The target is dephospho-CoA kinase from Bacteroidota, and the binder is a nanobody.

Target sequence: MMKVGITGGIGSGKSTVCRLFARLGVAVYDSDAGAKRLMTEDAELRRRITDRFGAEAYADGTLNRTYLAGRVFSEAQALADLNAIVHPAVRADFAAWAEQQEGDYVILESALLFDAGFDACVDRTVAVLAPEALRIERTCRRDGRTPGEVRLRIAAQTDDDTLSAKADYTLVNILESDLEPAVAELHRIFSHEAHEH

Starting nanobody sequence: QVQLQESGGGLVQAGGSLRLSCAASGSTLSNYYTGWYRQAPGKQRELVAVILPGKPASADSVKGRFTISRDNAKNTVYLQMDSLRPEDTAVYYCNADITEWLEGDYWGQGTQVTVSS

In silico complex, binder last:
């Protein structure tokens, strides 16, 4: 199964691009949702987290984020240990999920595709970019933050030139009607490459 | 139960300087979004400066006067405040945000900065 990773910064519309691919019949794995589900539902992952961090890592059958954040802030190795438990489980879950899918290729949706090393799990990468003004507007509407706060958060992220240099393909998300032809072209490219794969 | 600890606040005359520090016990702040917020009496809390692994950024109202920086060896984030003005008087808070699957905003207790004319 050919695998394509899609990433993007705050307010870029990565999920919009993934929805357009899904409308073409492409299966999409959301890595953040996958991680949350595994930490809640996977007995082995829960056992490993509990072994490392104690039973307090869970409250009423769900992840105790406040407790784990406290451990991360009090122990130098805690975040690295948590990631070393969770990241391999997400990679394995994505691989198993991908084998169950039909079609030419699948999508891994990850905001941290490069930073978490999930790009090693895919054959091609796509960076979703957008103009700063649109990213600010979308994020303010979604999150209720002020424009000034959103602008500072965008300014502190990895810039578009760096993302474009890392990714195999780039999509600029301004209007959904402009994205549809670009997504359709990438769909043709990936479907062709999947038949050679 | 304080996870982030601010220090370096105090009373200073206009035109003076202060350096605020934010430290977390046992953790590396370089792996997180770290920001400085301030709240003056009767005003909403506002983001003043932020640093991520990529680069620092400061709000326009303090640009050129305030600089955020990180010392990874000391696991400390700093806010250098120069050319202070009475309108900079506020409680300054350190914030860290873990934005992966372990979501949450983590705050210090705040440090008072008072700028006299």
């Amino acid at each position: 199964m050919m695998k394509v990773g899609i990433t993007g910064g705050i307010g870029s519309g990565k999920s919009t691009v993934c929805r357009l691919f899904a409308r073409l019949g492409v299966a999409v794995y959301d890595s953040d949702a996958g991680a949350k589900r595994l930490m809640t539902e996977d007995a082995e992952l829960r056992r490993r987290i509990t072994d490392r961090f104690g039973a307090e890592a869970y409250a009423d059958g769900t992840l105790n984020r406040t407790y784990l954040a406290g451990r991360v802030f009090s122990e130098a190795q805690a975040l690295a240990d948590l990631n070393a438990i969770v990241h391999p489980a997400v990679r394995a879950d994505f691989a198993a999920w991908a084998e169950q899918q039909e079609g030419d290729y699948v999508i891994l949706e990850s905001a941290l595709l490069f930073d978490a090393g999930f790009d090693a799990c895919v054959d091609r990468t796509v960076a979703v970019l957008a103009p700063e003004a649109l990213r600010i507007e979308r994020t303010c509407r979604r999150d209720g933050r002020t424009p000034g706060e959103v602008r500072l958060r965008i300014a502190a992220q990895t810039d578009d030139d760096t993302l474009s240099a890392k990714a195999d393909y780039t999509l600029v998300n301004i209007l959904e009607s402009d994205l549809e032809p670009a997504v359709a072209e990438l769909h043709r490219i990936f479907s062709h490459e999947a038949h050679e794969h | 139960q304080v996870q982030l600890q601010e220090s370096g606040g105090g009373l200073v005359q206009a035109g003076g300087s202060l350096r605020l520090s934010c430290a977390a016990s046992g953790s590396t702040l370089s792996n997180y979004y770290t920001g400085w917020y301030r709240q003056a009496p009767g005003k909403q809390r506002e983001l003043v400066a932020v640093i991520l692994p990529g680069k620092p950024a400061s709000a326009d109202s303090v640009k050129g006067r305030f600089t955020i920086s990180r010392d990874n060896a000391k696991n400390t984030v700093y806010l250098q405040m120069d050319s202070l003005r009475p309108e900079d008087t506020a409680v300054y808070y350190c914030n860290a945000d873990i934005t992966e699957w372990l979501e949450g905003d983590y705050w210090g207790q705040g440090t008072q900065v008072t700028v006299s004319s």

Everything said here about structure and binding comes from computer prediction, and none of it has been measured in a laboratory.

The first design carries three replacements, Y33K, A59R and W101Y, and is expected to be a weaker binder than the starting nanobody, which remains the best design so far. Residues are numbered sequentially along each chain shown. Y33, in the binder's CDR1, lies against the target's R153, and A59, in CDR2, only grazes L152. W101, in CDR3, nestles among the target's A35, M39, V86 and H87. The model of the new design is too uncertain to show what replaces these contacts. One plausible factor is charge, since K33 would bring a positive side chain to the positive R153, but the three replacements can't be separated.

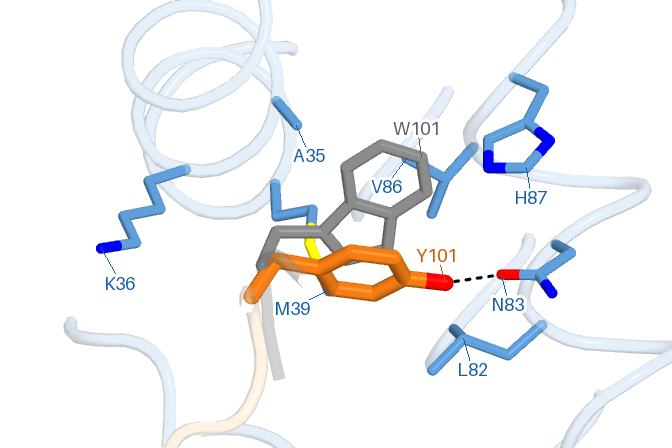
W101Y, with the old side chain in gray, the new one in orange and the target's A35, K36, M39, L82, N83, V86 and H87 in blue. The close-ups each come from a single predicted structure, whose polar contacts are dashed; the text goes by what most predictions agree on, which may be fewer bonds.

The next design combines E100G, W101Y and E103P, all in CDR3, and is expected to bind about as well as the starting nanobody, so nothing is carried forward. Y101 stays in the pocket that W101 occupied, touching A35, K36, M39, L82 and V86, and adds a hydrogen bond to the target's N83. Against that, E103 gives up its salt bridges with K36 and R65, and P103 rests on R65 and A69 instead. E100 loses its contact with L112, as G100 merely comes near D32. Nearby, Y32 lets go of V72 and L79. Gains and losses may roughly cancel.

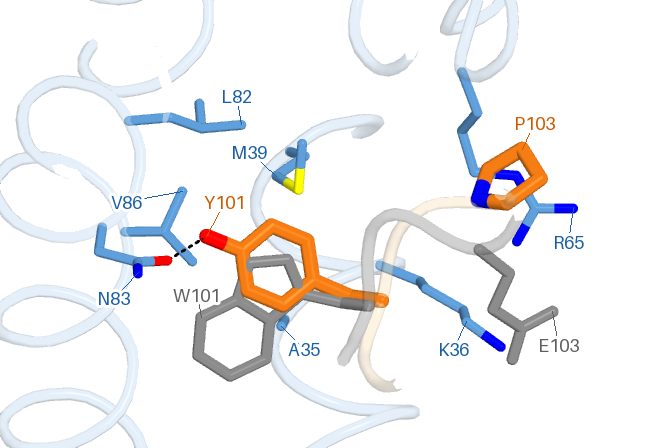
W101Y and E103P beside the target's A35, K36, M39, R65, L82, N83 and V86.

S27R and S58T come next, and together they are expected to make a weaker binder, so the starting nanobody still leads. In CDR1, the side chain of S27 hydrogen-bonds to the backbone of the target's V72 and sits against F73. S58, in CDR2, has only a glancing contact with L152. No reliable placement emerges for the new side chains. Arginine is far bulkier than serine, so R27 may be hard to fit where S27 sits, though S58T can't be ruled out as a contributor.

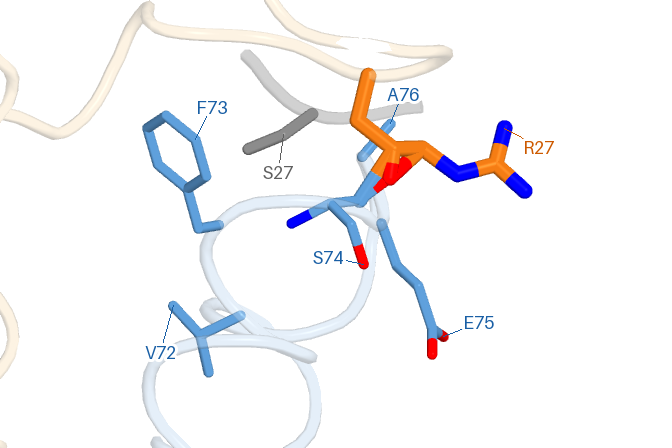
S27R beside the target's V72, F73, S74, E75 and A76.

Another design brings together Y33W, S58G and L102R. It is expected to be a weaker binder, and the starting nanobody is kept. L102, in CDR3, is a greasy side chain resting on the target's R65 and L68. The predicted complex is not dependable enough to show where R102 goes, but the likely trouble is that it swaps a greasy group for a positive charge close to the positive R65. Whether Y33W or S58G shares the blame is not yet clear.

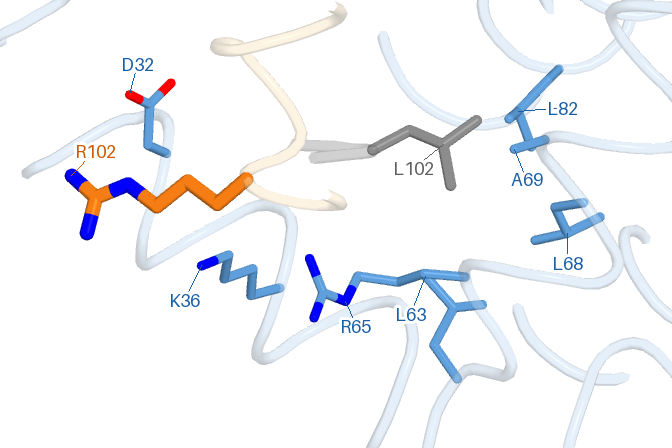
L102R, laid onto the earlier design's pose, beside the target's D32, K36, L63, R65, L68, A69 and L82.

G54L, E103S and Y106F are tried together, and the result is expected to be a weaker binder, leaving the best design so far unchanged. G54 in CDR2 lies close to A156 with little real contact, E103 holds salt bridges with K36 and R65, and Y106 in CDR3 rests on A69 and F73. S103 has no charge with which to keep those salt bridges, while F106 keeps the aromatic ring and loses only the hydroxyl. With no trustworthy model of the new interface, the contacts don't show which replacement matters.

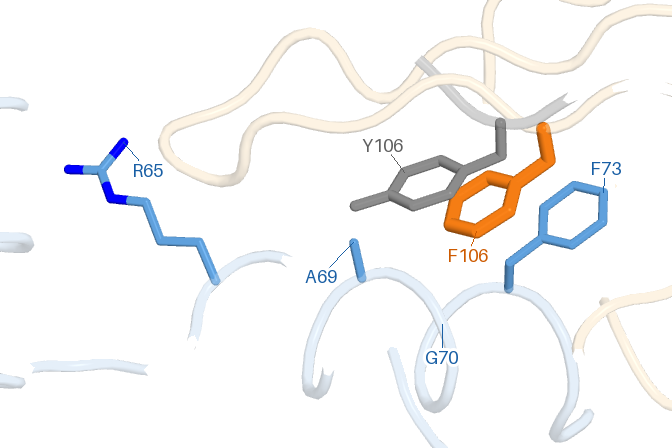
Y106F beside the target's R65, A69, G70 and F73.

Y33W and S58G now appear without L102R, and this design is expected to bind about as well as the starting nanobody, which stays in place. W33 still lies on R153 and also reaches I10 and A156, as its larger aromatic surface would allow. G58 has no lasting contact, but S58 had little to lose. Elsewhere, K55 drops A156 and I98 drops F73, while the backbone of W101 gains a hydrogen bond to R65. The comparison is instructive: adding L102R to this same pair gives a weaker predicted binder, so the drop in that earlier design can be traced to R102.

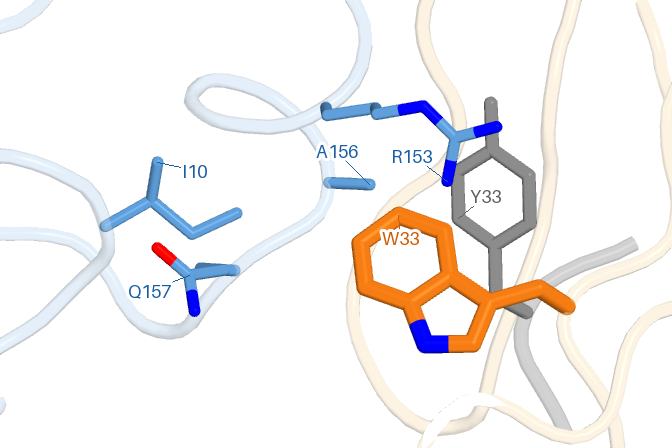
Y33W beside the target's I10, R153, A156 and Q157.

K55R and L102A follow, and the pair is expected to be a weaker binder, so neither is carried forward. In CDR2, the side chain of K55 hydrogen-bonds to the backbone of A155 and lies along A155 and A156. Arginine keeps the positive charge, whereas alanine is much smaller than leucine and probably covers less of the greasy surface at L68. That makes L102A a reasonable suspect, but the new contacts can't be read with confidence and K55R is not tested alone.

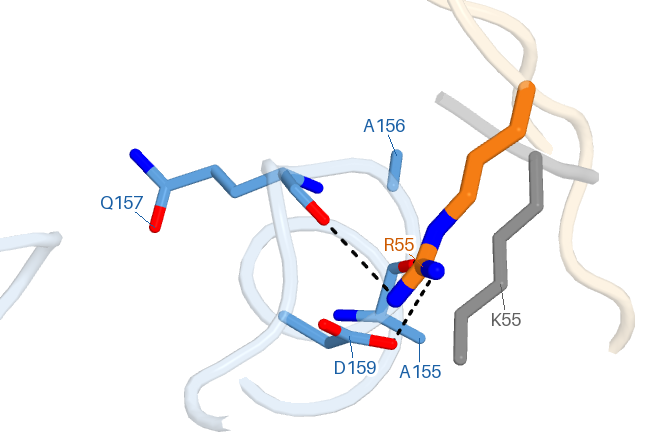
K55R beside the target's A155, A156, Q157 and D159.

A design with S27V, V50Q and E103D is also expected to be a weaker binder than the starting nanobody, which is retained. V27 has no polar side chain to replace the hydrogen bond S27 makes to the backbone of V72. V50, in CDR2, sits against the target's L152, and Q50 would put a polar group on that greasy contact, which may be costly. D103 keeps the negative charge of E103 on a shorter side chain. The modelled pose is too unsure to divide the effect among them.

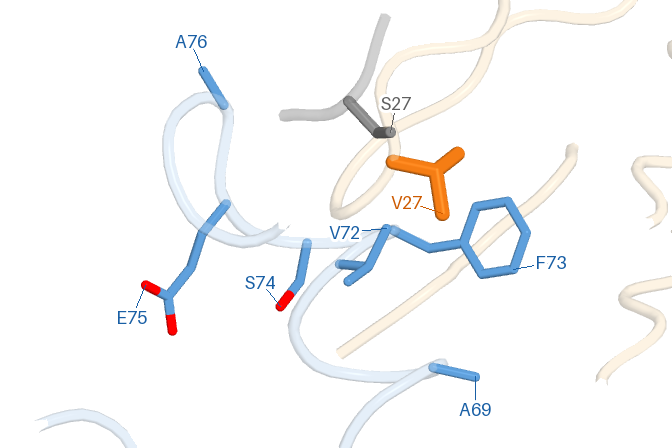
S27V, laid onto the earlier design's pose, beside the target's A69, V72, F73, S74, E75 and A76.

S27F, S58L and E103Y put three larger or greasier side chains on the binder, and the design is expected to be a weaker binder, so the lead does not change. F27 might seem a natural partner for the target's F73, but it is much larger than S27, and bulk may again be a problem there. L58 replaces a residue that hardly meets L152, and Y103 cannot keep the salt bridges of E103. Once more the prediction gives no settled arrangement, and the three effects stay entangled.

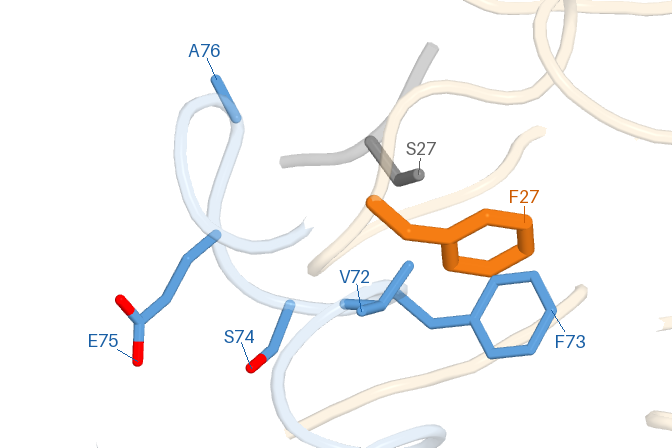
S27F, laid onto the earlier design's pose, beside the target's V72, F73, S74, E75 and A76.

S58R, A59W and L102V are the next replacements. Together they are expected to yield a weaker binder, and the starting nanobody holds its place. S58 and A59 are small CDR2 residues at the edge of L152, and both give way to large ones. V102 is still greasy but shorter than L102, so it may fill the space beside R65 and L68 less well. No new contact is predicted firmly enough to say which change dominates.

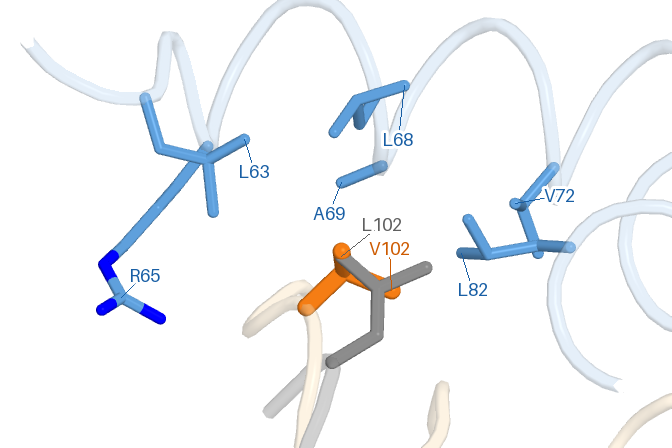
L102V beside the target's L63, R65, L68, A69, V72 and L82.

The design with Y32H, G54D and L102Q is expected to be a weaker binder, and it too is set aside. Y32, in CDR1, lies across the target's V72, F73 and L79, a greasy patch that suits a tyrosine ring better than the smaller, more polar histidine. Q102 likewise brings a polar side chain to the place where L102 meets L68, and D54 adds a negative charge near A156. A loss of greasy contact is the simplest reading, but the interface model is not firm enough to confirm it.

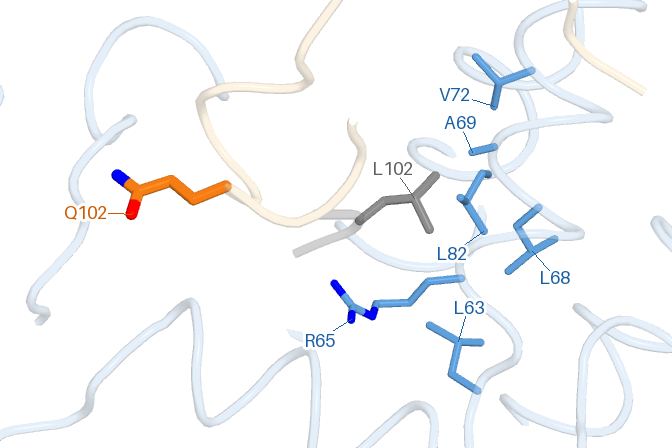
L102Q, laid onto the earlier design's pose, beside the target's L63, R65, L68, A69, V72 and L82.

S27P and Y33H, both in CDR1, give a design expected to bind about as well as the starting nanobody, so the best design so far is still the original. P27 loses the hydrogen bond to the backbone of V72 and only skims F73, S74 and A76, while H33 touches R153 lightly. Two salt bridges also disappear, D97 with R153 and E103 with R65, and the backbone of W101 gains a hydrogen bond to R65. On contacts alone one would expect a decline, and they don't explain why none is predicted.

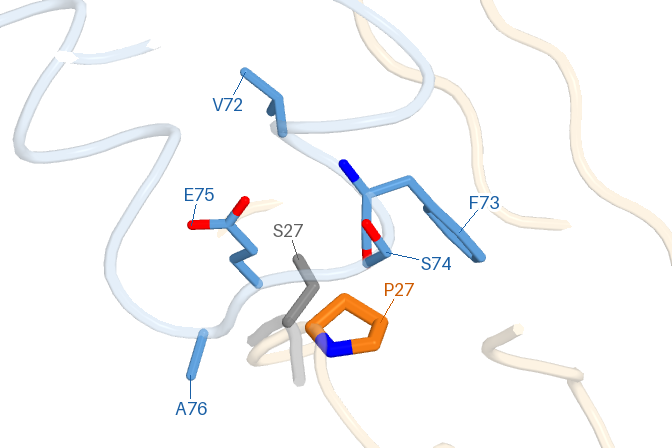
S27P beside the target's V72, F73, S74, E75 and A76.

L52R, D97E and W101Y are combined next, and this design is expected to be a much stronger binder, so all three replacements are carried forward. In CDR2, L52 rests on A156 and Q157, whereas R52 keeps A156 and hydrogen-bonds to T158. E97, in CDR3, preserves the salt bridge with R153 on a longer side chain. Y101 remains among A35, M39, L82 and V86 and hydrogen-bonds to N83. The added polar contacts probably help, but W101Y brought no gain in two earlier combinations, so the credit belongs to the set.

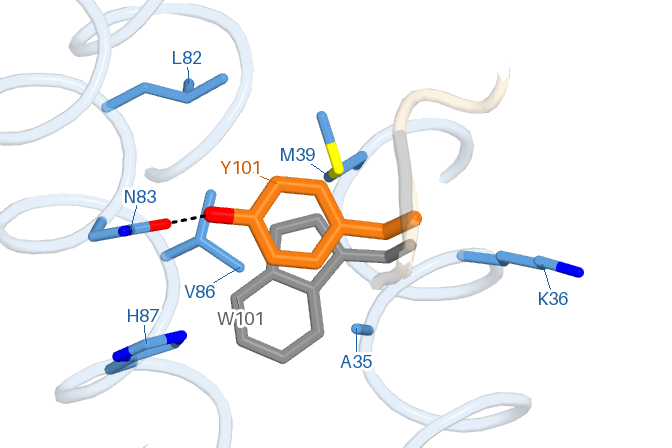
W101Y beside the target's A35, K36, M39, L82, N83, V86 and H87.

N31D and E100G are added to that design, and the result is expected to be a stronger binder still. It becomes the best design so far. N31, in CDR1, rests on the target's L79, and D31 contacts it only lightly. E100, in CDR3, touches L112 but also holds its negative charge close to the target's negative D32. G100 removes that charge, and relief from repulsion is a likely benefit. Even so, the two replacements are not separated, and E100G came with no gain in its earlier combination.

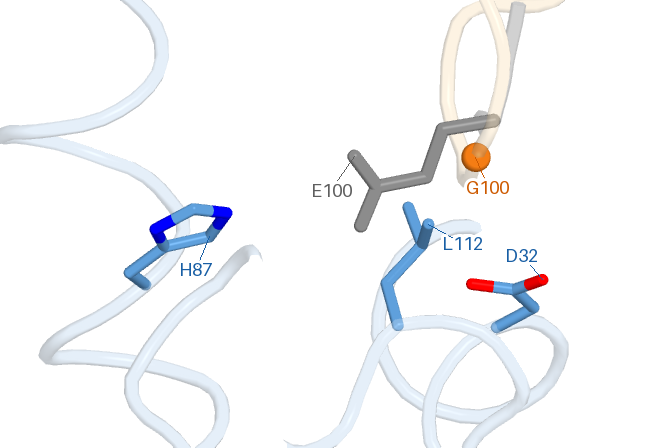
E100G beside the target's D32, H87 and L112.

S27G, D105E and Y106N come next, and the design is expected to be a stronger binder, so it takes the lead with all three replacements. S27 now has only its contact with F73, and G27 trades it for a backbone-to-backbone hydrogen bond with S74. E105, in CDR3, brushes F73 just as D105 did, and N106 still rests on F73 as Y106 did. Meanwhile G26 loses its backbone hydrogen bond with A76, Y32 loses L79 and Y33 loses A156. The contacts don't account for the improvement.

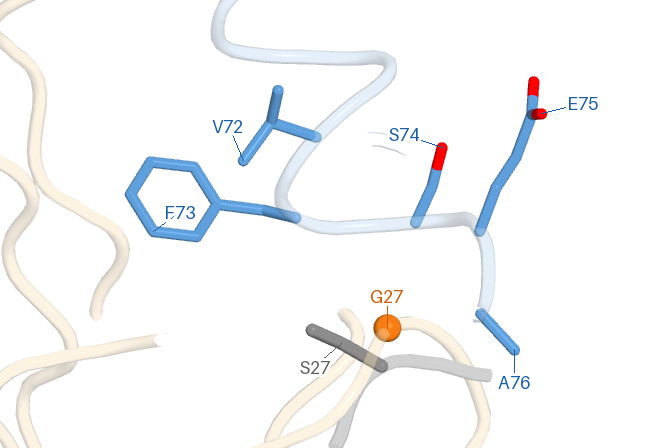
S27G beside the target's V72, F73, S74, E75 and A76.

K55R and S58Y are then placed on this new best, and the design is expected to be a much weaker binder, so both are dropped. The surprise is that the new side chains look busy. K55 has no lasting contact by now, but R55 lies on A156 and Q157, hydrogen-bonds to the backbone of Q157 and forms a salt bridge with D159. Y58 lightly touches L152. At the same time L47 loses R153 and V62 loses L152, both framework contacts. The contacts don't explain so large a drop, which is a reminder that adding interactions need not improve a predicted binder.

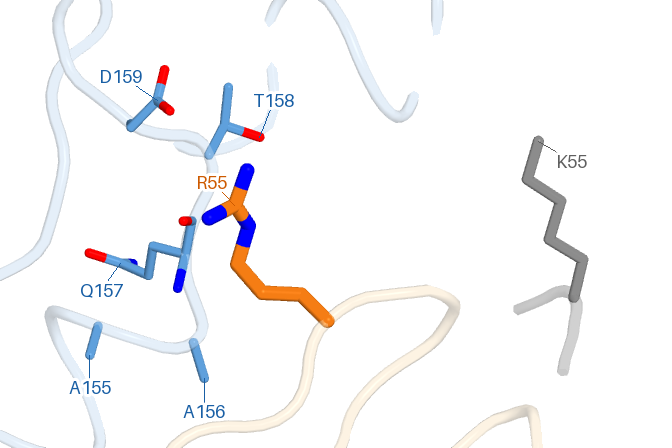
K55R, with the old binder laid onto the new pose, beside the target's A155, A156, Q157, T158 and D159.

Y33E, K55R and N106Y are tried on the same best design, and the outcome is expected to be a much weaker binder, so the best design so far stands. E33 forms a salt bridge with R153, and Y106, the residue present at the start, rests on F73 and hydrogen-bonds to the backbone of A69 and G70. R55 finds no steady partner. R52 loses its hydrogen bond to T158, and L102 moves from R65 toward V72. E33 may crowd negative charge around R153, which E97 already pairs with, but the three replacements can't be told apart.

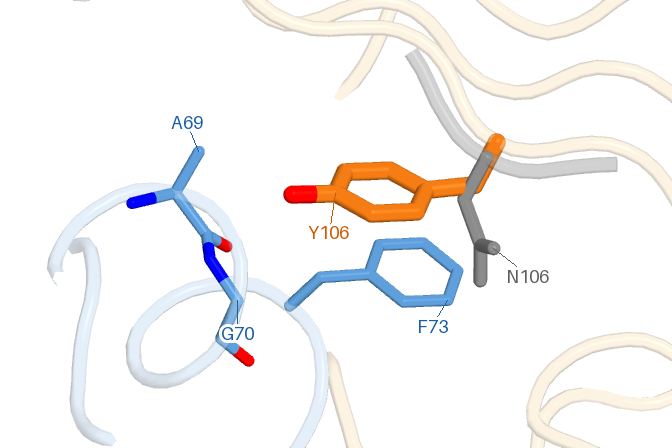
N106Y beside the target's A69, G70 and F73.

The overall best is therefore the design that added S27G, D105E and Y106N, and it is expected to be a much stronger binder than the starting nanobody.

Final nanobody sequence: QVQLQESGGGLVQAGGSLRLSCAASGGTLSDYYTGWYRQAPGKQRELVAVIRPGKPASADSVKGRFTISRDNAKNTVYLQMDSLRPEDTAVYYCNAEITGYLEGENWGQGTQVTVSS

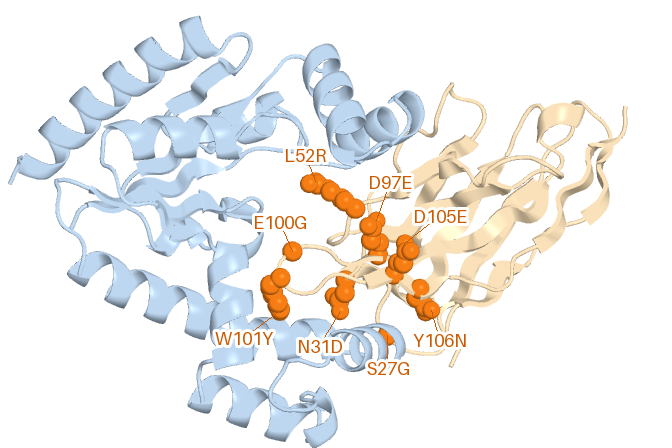
The whole final complex, with the target in pale blue, the binder in pale orange and the side chains that differ from the start as orange spheres.

What this target seems to want is a binder that mixes greasy contacts with a few well-placed polar ones. In the final model, Y101 sits among A35, M39, L82 and V86 and reaches N83, so the predictions favor an aromatic side chain with a polar tip there, provided its neighbors suit it. Position 102 calls for leucine beside R65 and L68: R102 is the one replacement whose harm is isolated, and alanine, valine and glutamine each appear only in weaker designs. Y32 covers V72 and F73, and V50 and L47 meet L152. These greasy contacts look worth keeping, although the evidence from Y32H and V50Q is mixed with other changes.

Around R153, an acid at position 97 is favored, and glutamate serves in the final design. R52, reaching T158, belongs to the most successful combination. Position 27 seems to prefer something small: glycine is in the final design and proline is tolerated, while arginine, valine and phenylalanine all occur in weaker ones. Glycine at 100 avoids placing a negative charge near D32, and asparagine at 106 is adequate against F73.

The predictions advise caution with K55R, which is in a weaker design every time it appears, and with large side chains at 58 and 59, though none of these is tested alone. Position 33 is more forgiving, since tryptophan and histidine roughly hold their ground, but lysine and glutamate come with losses.